# Antibody variants against a Naja sagittifera phospholipase A2

The target was acidic phospholipase A2 5 from Naja sagittifera.

Target sequence (residues unprefixed): NTYQFRNMIQCTVPSRSWWDFADYGCYCGCGSGTPVDDLDRCCQVHCNCYRQAGEISGCRPKFKTYTYECSGGTLTCKGDNNACAASSCDCDRLAAICFAGAPYNDNNYNIDLKARCN

Starting Fv (heavy chain H: and light chain L:, each numbered sequentially): VH: QVQLVQSGAEVKKPGASVKVSCKAFGYRFTRYSTHWVRQAPGQGLEWVGWIYLLEDTPNYAQKFQGRVTMTRDTSISTAYMELSRLRSDDTAVYYCARSTWFFSPFSIWGQGTMVTVSS VL: DIQMTQSPSSVSASVGDRVTIACRASESIIDLINWYQQRPGKAPQLLIYAADGYYSGVPSRFSGSGSGTDFTLTINSLQPEDFATYYCQQAFSDVHTFGGGTKLEIK

Computed backbone of the complex, before any changes:
């Protein structure tokens, strides 16, 4: 679930507060428009990943609890996840890794969604 | 200043409905979810449900399924909770609270709205 | 729904004491528990998230621990402002539930 996703972010990006990713660009909070930077594109991919996982019957990726491990900087989804949990976990894992590799631009936090995300 | 401001106290009869409002200030309303929590006099906190603002499908505690409706009006940054077929044991303070679009703790709470149900 | 059993329901303590409040989930919630403080007549306030994460401005005398089904909130060296009611909340499922609360009273 997204609480676990937050914990993954804390594991892969320990230098920043997870609150910094709560309202970023057009897609970190999901939405529409052209992503404003690489970090926002990480969020766009994550949002699309959730939409695709949600096509599994009864699967709500934002709420589905899965099992994972973060150890020695390595983020792993465990093998005892069912289809919904495995997909949800992989969405979150790939996004957390993507966040670690993307520059953070303070000017893209809390942007004007109406003006910039059409 | 980030805050949530709720509508005033309500007195209702059994069988009626009540609609409580929760207006957001100081943050991007559409980027955050709104939860509703109630507290009967002298009792603990009870989660009622939430609405995730990017999806119009709310999620309710089983106890309230079929009696509660949570909605929003993004043009005025306001969330609503409507509870129908009121009973005397629905007498409580009703709080709204904010969480991030991530599933997160309730960092900001409204002041509460007292709803009294009496015959 | 996941049931949260909080104990004790009340505790009397003196300024400077150490107090431990327990919360037990009816099934494993991993570490997905939050703790709130509620002063009389006020809305609750977040203290601890995800078992041991500190919310901004929370005094260091508050600490959380636990995993699985058993969790604790510990308050070291109680201060006068700590006399309030404390609630745990599970965030594991899409239906959140609170513990019954623990009222901390001055002895």
């Amino acid at each position: 679930n997204t609480y676990q996703f937050r914990n993954m972010i804390q594991c892969t990006v320990p230098s920043r507060s997870w609150w910094d990713f709560a309202d970023y660009g057009c897609y970190c909070g999901c939405g529409s428009g052209t992503p404003v930077d690489d970090l926002d594109r990480c969020c766009q991919v994550h949002c699309n990943c959730y939409r695709q996982a949600g096509e599994i019957s009864g699967c709500r990726p934002k709420f589905k609890t899965y099992t994972y491990e973060c150890s020695g900087g390595t983020l792993t989804c465990k093998g005892d996840n069912n289809a919904c949990a495995a997909s949800s976990c992989d969405c979150d894992r790939l996004a957390a890794i993507c966040f670690a590799g993307a520059p953070y631009n303070d000017n893209n936090y809390n942007i004007d969604l109406k003006a910039r995300c059409n | 200043q980030v805050q949530l401001v709720q509508s005033g106290a309500e007195v209702k009869k059994p069988g009626a409905s009540v609609k409580v409002s929760c207006k957001a200030f100081g943050y991007r309303f559409t980027r955050y979810s709104t939860h509703w929590v109630r507290q009967a006099p002298g009792q603990g906190l009870e989660w009622v449900g939430w609405i995730y603002l990017l999806e119009d499908t709310p999620n309710y505690a089983q106890k309230f399924q079929g009696r509660v409706t949570m909605t929003r009006d993004t043009s005025i940054s306001t969330a609503y909770m409507e509870l129908s077929r009121l009973r005397s044991d629905d007498t409580a303070v009703y709080y709204c609270a904010r969480s991030t679009w991530f599933f997160s703790p309730f960092s900001i709470w409204g002041q509460g709205t007292m709803v009294t149900v009496s015959s | 729904d996941i049931q949260m059993t909080q104990s004790p329901s009340s505790v009397s303590a003196s300024v400077g004491d150490r107090v431990t409040i327990a919360c037990r989930a009816s099934e494993s919630i991993i570490d997905l528990i939050n703790w709130y403080q509620q002063r009389p007549g006020k809305a609750p306030q977040l203290l601890i998230y995800a078992a041991d994460g500190y919310y901004s401005g929370v005094p260091s005398r508050f600490s959380g621990s636990g995993s699985g089904t058993d969790f604790t909130l510990t308050i070291n060296s109680l201060q006068p402002e700590d006399f309030a009611t404390y609630y745990c909340q599970q965030a594991f499922s899409d239906v959140h539930t609170f513990g019954g609360g623990t009222k901390l009273e001055i002895k």

All structures and effects were computed rather than measured, with each effect resting on how a structure prediction model scored the interface.

Round 1. The CDR-H3 swap H:F102Y was predicted to weaken binding relative to the starting design, the first reference. The phenylalanine had nestled among T2, F5, I9, W18, F21 and A22, a largely nonpolar pocket. A hydroxyl can be costly to bury, but the variant could not be placed reliably, leaving the cause uncertain.

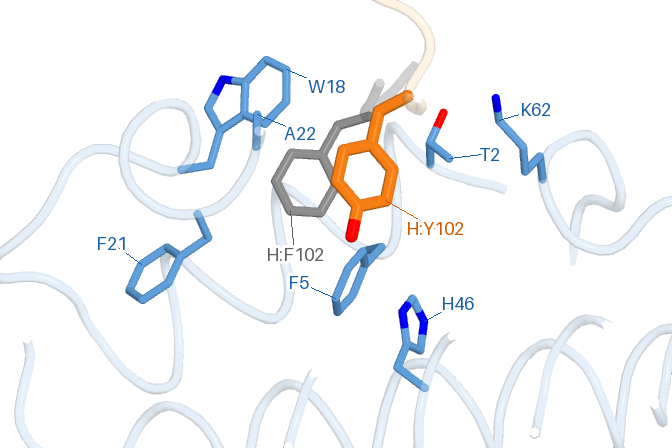
H:F102Y near target F5, W18, F21 and A22, with the old side chain gray, the new one orange and target residues blue. Only one of the repeated predictions is pictured each time, with dashes for its possible hydrogen bonds; the description keeps to bonds found in a majority of the models.

Round 2. H:T100F, in the same loop, was inferior by the score. The threonine had rested against W19 and A22. A phenyl ring may have been too bulky there, although no dependable structure emerged to show it.

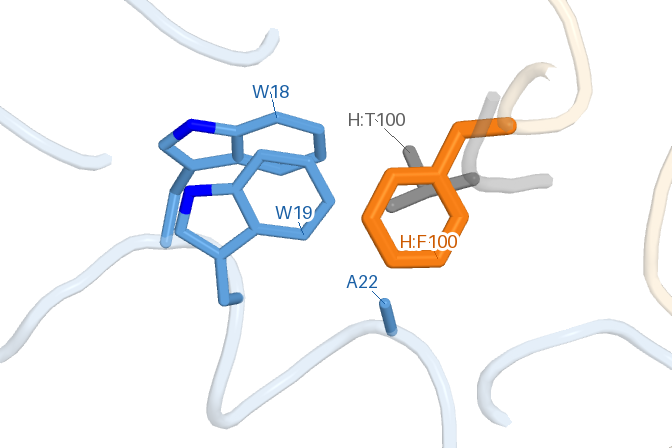
H:T100F beside target W18, W19 and A22.

Round 3. Together, H:R31I in CDR-H1 and H:T57E in CDR-H2 were predicted to be damaging. The arginine had formed a salt bridge with D23, hydrogen-bonded to the G25 and C28 backbone, and touched G29 and L113. The threonine had no consistent partner. Isoleucine cannot make those polar bonds, but with two swaps and an uncertain binding geometry, neither could be blamed alone.

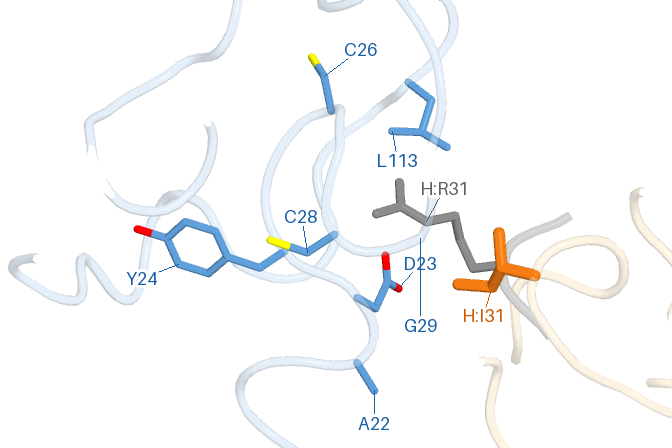
H:R31I near target D23, C28, G29 and L113.

Round 4. L:F92H in CDR-L3 was slightly superior by the score and entered the reference. Phenylalanine had only grazed N1 and T65, whereas histidine lay against T65 and bonded to it through its own backbone. New hydrogen bonds also joined H:N59 to R60, L:D31 to N7 and L:Y49 to W18, so the small benefit may have been spread across the interface.

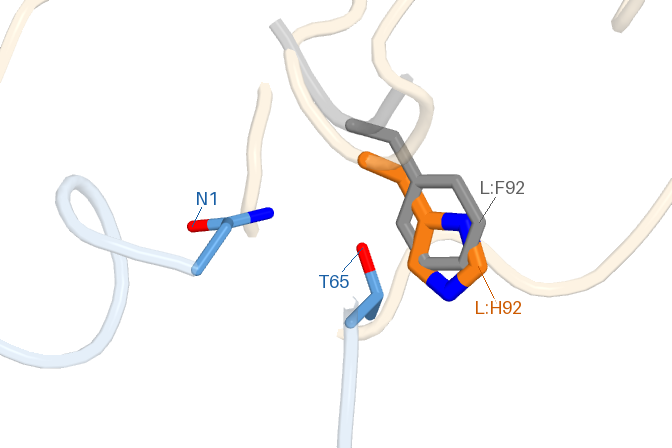
L:F92H with target N1 and T65.

Round 5. Pairing H:T57E with the CDR-L3 swap L:A91D was predicted to strengthen binding slightly, and both were kept. The glutamate turned a glancing contact with R60 into a salt bridge. Meanwhile, L:D91 lost the alanine's backbone hydrogen bond to N1 and most of its contact with Y3, and H:F102 left I9. The new charge pair plausibly outweighed these losses, though neither swap was tested alone.

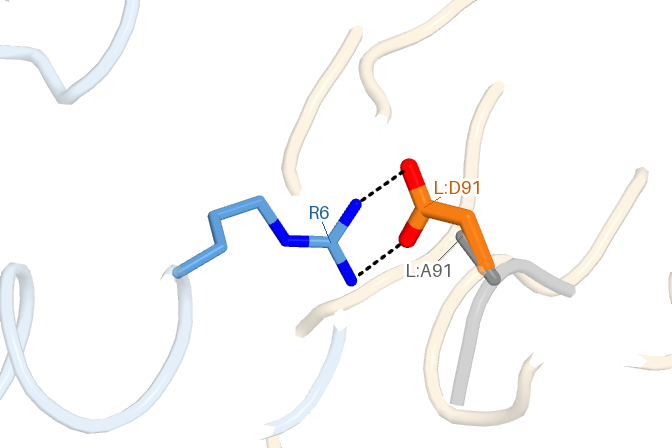
L:A91D near target R6, with the old binder overlaid on the new pose.

Round 6. With L:S93M in CDR-L3, the design was predicted to bind worse, and the swap was dropped. Neither side chain consistently reached the target, suggesting an indirect effect. The salt bridge from H:E55 to K62 and the contact of H:T100 with A22 disappeared, although H:R31 gained bonds to the target backbone and H:F102 regained I9.

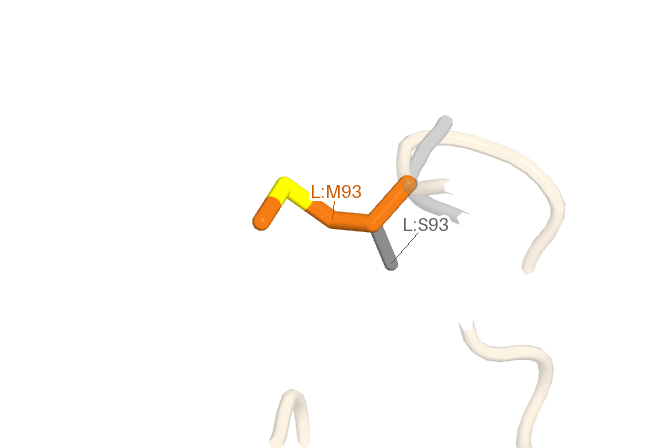
L:S93M, with the old binder overlaid on the new pose and no target residue close enough to draw.

Round 7. L:L32G in CDR-L1, combined with the reversal L:H92F, was predicted to bind far better and became the reference. In the preceding reference, the leucine only brushed R6 and N7, and the histidine no longer held a steady contact. Now glycine grazed Y3, while phenylalanine lay against N1 and hydrogen-bonded to it through its own backbone. The H:W101 backbone gained a bond to K62 as H:Y52 and H:E55 released that lysine. Removing the leucine may have let the loops settle differently, but the gain belonged to the pair.

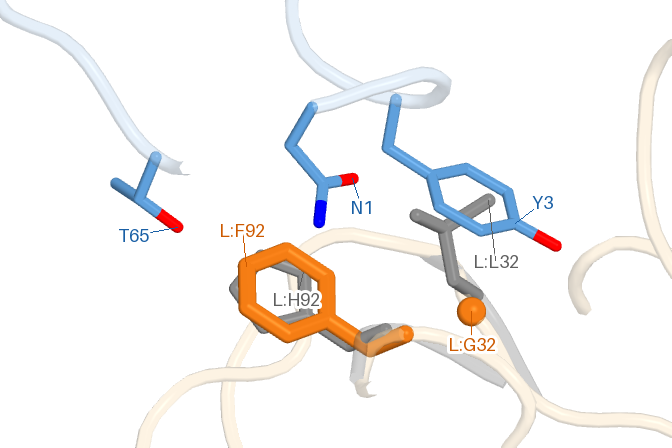
L:H92F and L:L32G near target N1, Y3 and T65, with the old binder overlaid on the new pose.

Round 8. The combination of H:R31I and L:F92S was far inferior by the score and was discarded. Isoleucine touched D23 instead of the arginine's G29 and L113. Serine gave up both contacts with N1 and only skimmed Y3 and F63. CDR-H3 also lost hydrogen bonds to A22 and T2 and its contact with H46, suggesting a wider disturbance that a new salt bridge from H:R28 to D23 did not offset.

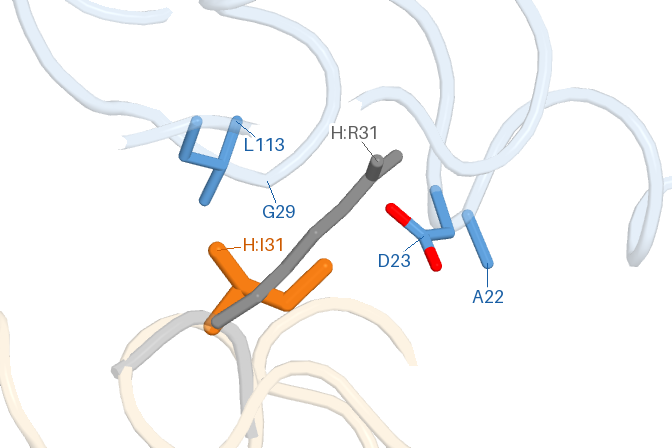
H:R31I near target D23, G29 and L113, with the old binder overlaid on the new pose.

Round 9. H:F102Y, repeated on the current reference, was predicted to be tolerated, with no gain to carry forward. Tyrosine kept the backbone bond to T2 and contacts with F5 and A22, but lost I9, W18 and F21. New contacts between H:Y52 and K62 may have compensated. The contrast with round 1 showed that a swap's effect can depend on the rest of the binder.

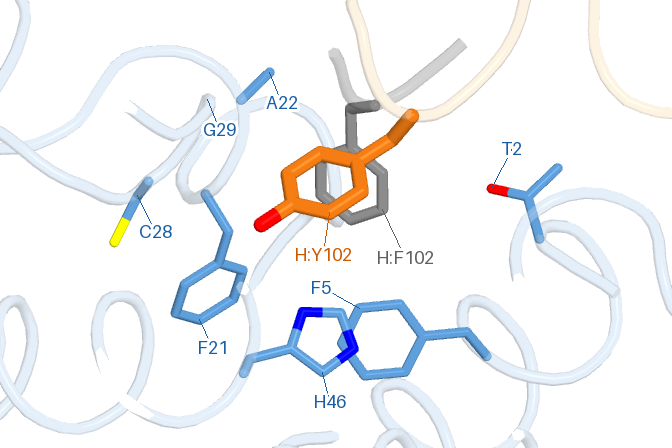
H:F102Y among target T2, F5, F21 and A22.

Round 10. Alone, H:R31I left predicted binding about the same, and the reference stood. Isoleucine touched G29 and L113 as arginine had, while H:R28 formed a salt bridge with D23. Nonpolar contact apparently sufficed here, which pointed to L:F92S, alone or in combination, as the source of the large loss in round 8.

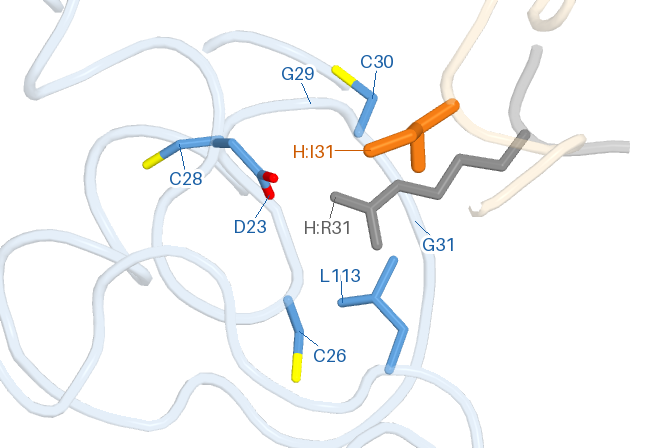
H:R31I beside target D23, G29 and L113.

Round 11. H:F102Y together with L:D94T in CDR-L3 was predicted to weaken binding greatly, so neither was kept. Threonine preserved the aspartate's contact with F63 but lost its salt bridge with R60. Tyrosine lost I9 and F21, and H:W101 lost interactions with A22, C28 and H46. Because H:F102Y alone had been neutral on this reference, the missing negative charge was the likelier cause, at least alongside the tyrosine.

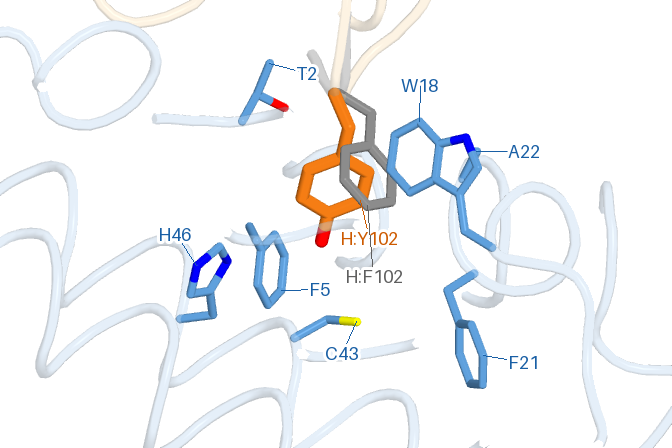
H:F102Y near target T2, F5, W18 and A22.

Round 12. H:W101H in CDR-H3 and L:D31A in CDR-L1 together scored about level with the reference and were not adopted. Tryptophan had touched C28, G29 and H46, with hydrogen bonds to A22 and K62. The smaller histidine lay against W19 and A22 instead. Alanine, like the aspartate, scarcely reached Y3 and R6. New bonds from H:R28 to D23 and H:Y52 to K62 may have balanced the losses.

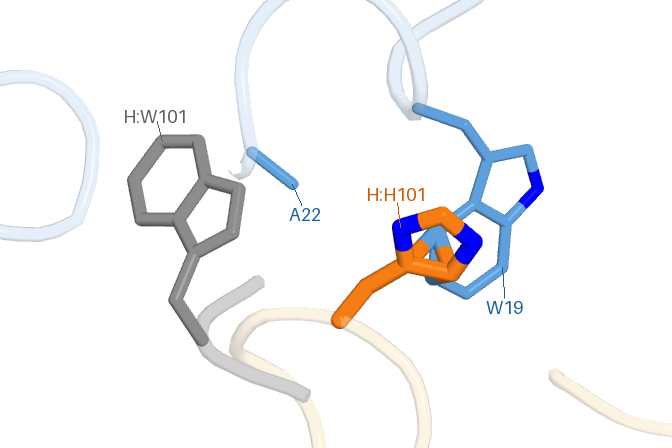
H:W101H beside target W19 and A22, with the old binder overlaid on the new pose.

Round 13. H:F102W made little difference to predicted binding, so phenylalanine stayed. The larger ring kept F5 and F21 and reached F99, while giving up I9, W18 and A22. The backbone bond to T2 survived. The pocket seemed able to trade one set of nonpolar contacts for another.

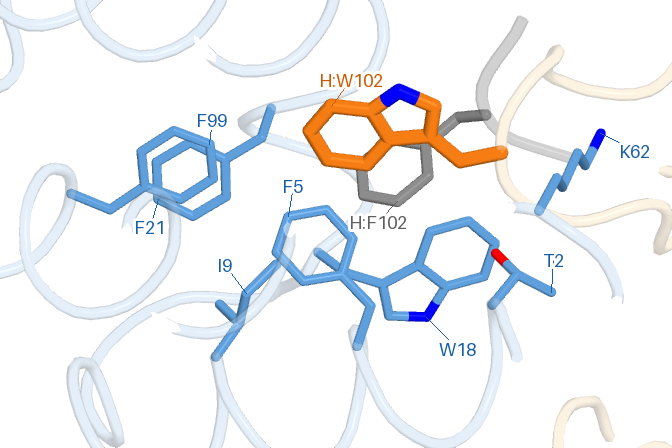
H:F102W among target T2, F5, F21 and F99.

Round 14. The framework swap L:Y49T was predicted to be tolerated, and the reference was unchanged. Tyrosine had leaned on W19, which the shorter threonine hardly reached. That aromatic contact appeared dispensable, or was offset by gains such as a salt bridge from H:E55 to R51.

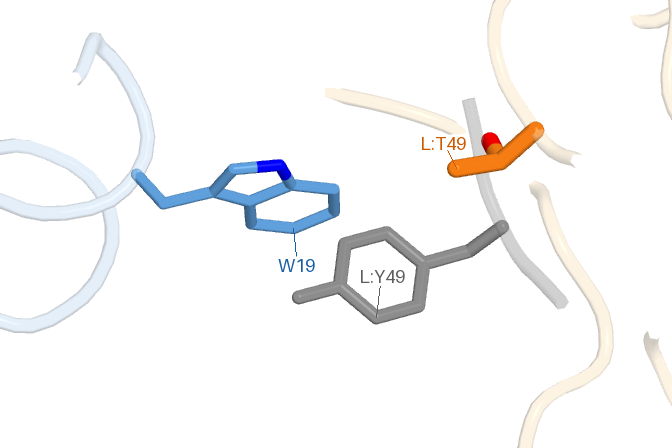
L:Y49T next to target W19.

Round 15. Two CDR-L3 swaps, L:F92Y and L:H96I, were jointly predicted to be damaging and were set aside. Tyrosine retained both contacts with N1 and added a hydrogen bond to T65. Neither L:H96 nor its replacement steadily touched the target. The contacts did not explain the decline.

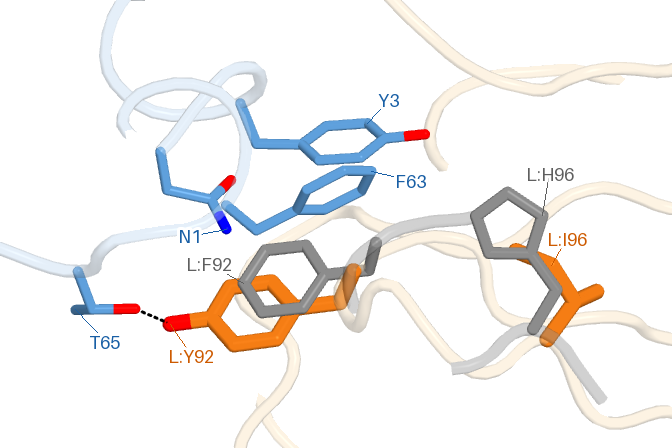
L:F92Y and L:H96I with target N1, Y3, F63 and T65.

Round 16. H:F102I was roughly equivalent by the score and was not carried forward. Isoleucine kept W18, F21 and the backbone bond to T2 but lost F5, I9 and A22, while H:Y52 gained contacts with R60 and F63. On this reference, the pocket did not appear to require an aromatic ring.

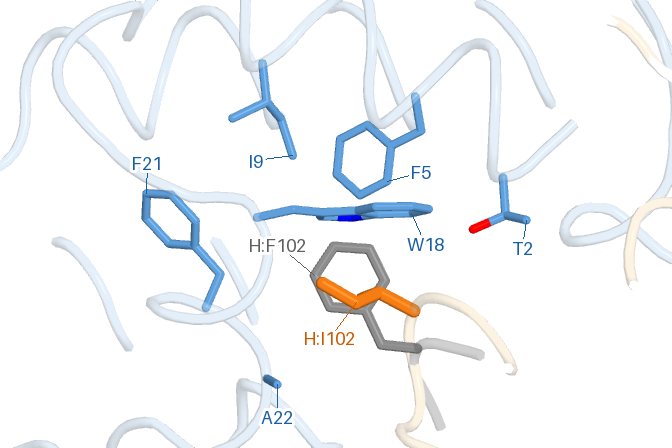
H:F102I among target T2, F5, W18 and F21.

Round 17. L:I30G in CDR-L1 was predicted to be advantageous and joined the reference. Isoleucine had pressed against Q4, whereas glycine only brushed Y3. Elsewhere, H:W50 and H:Y52 gained contact with K62 and H:N59 bonded to R60, while H:F102 lost its bond to T2 and L:D91 released Y3. A smaller, more flexible loop may have let the heavy chain sit better against R60 and K62.

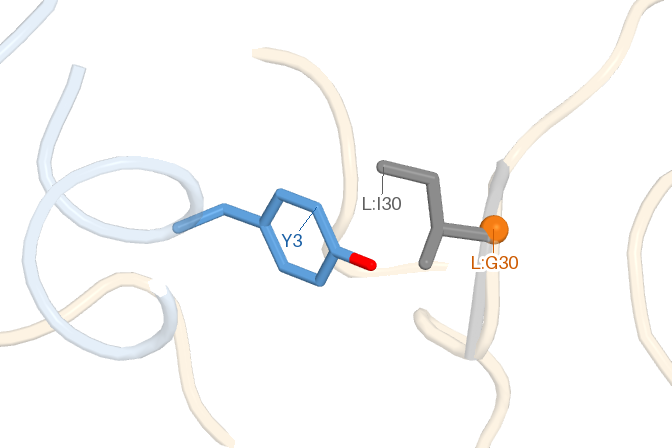
L:I30G near target Y3, with the old binder overlaid on the new pose.

Round 18. By itself, H:W101H left predicted binding essentially unchanged, and tryptophan was retained. Histidine lost F5, C28 and H46 but kept the contacts with A22, G29 and K62 and added a hydrogen bond to the G29 backbone. Both rings carry an NH donor, which may explain the tolerance, as may a new salt bridge from H:E57 to R60.

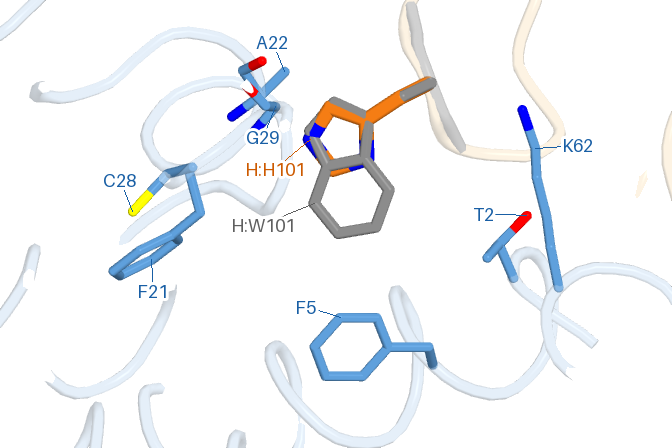
H:W101H near target A22, G29 and K62.

The best design came from round 17. It differed from the start by H:T57E, L:I30G, L:L32G and L:A91D, and was predicted to bind far better, with a confidently modelled interface.

Final sequence: VH: QVQLVQSGAEVKKPGASVKVSCKAFGYRFTRYSTHWVRQAPGQGLEWVGWIYLLEDEPNYAQKFQGRVTMTRDTSISTAYMELSRLRSDDTAVYYCARSTWFFSPFSIWGQGTMVTVSS VL: DIQMTQSPSSVSASVGDRVTIACRASESIGDGINWYQQRPGKAPQLLIYAADGYYSGVPSRFSGSGSGTDFTLTINSLQPEDFATYYCQQDFSDVHTFGGGTKLEIK

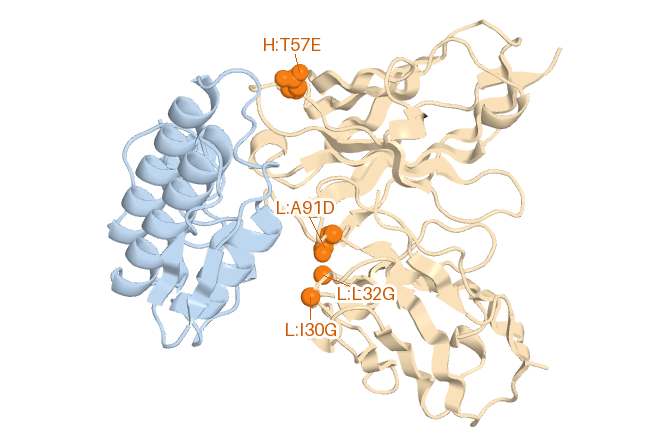
The whole final complex, with the target pale blue, the binder pale orange and side chains that differ from the start as orange spheres.

Overall, the predictions favored an interface carried mainly by the heavy chain. H:F102 placed a hydrophobic side chain among F5, I9, W18 and F21, and H:W101 offered a hydrogen-bonding ring near A22 and G29. Both accepted substitutes on later references, without improvement. The compact H:T100 suited W19 and A22. H:R31 paired with D23 and the nearby backbone, although isoleucine was tolerated on one reference.

Around R60, K62 and F63, the predictions favored the aromatic H:W50 and H:Y52, the polar H:N59 and the acidic L:D94, perhaps helped by H:E57, though neither acid formed a salt bridge with R60 in the final model. Near the target's N-terminus, they favored glycines in CDR-L1 together with L:F92. They argued against a bulky ring replacing H:T100 and methionine replacing L:S93. On evidence from paired swaps, they also disfavored shrinking L:F92 to serine, removing the charge of L:D94, and combining L:F92Y with L:H96I.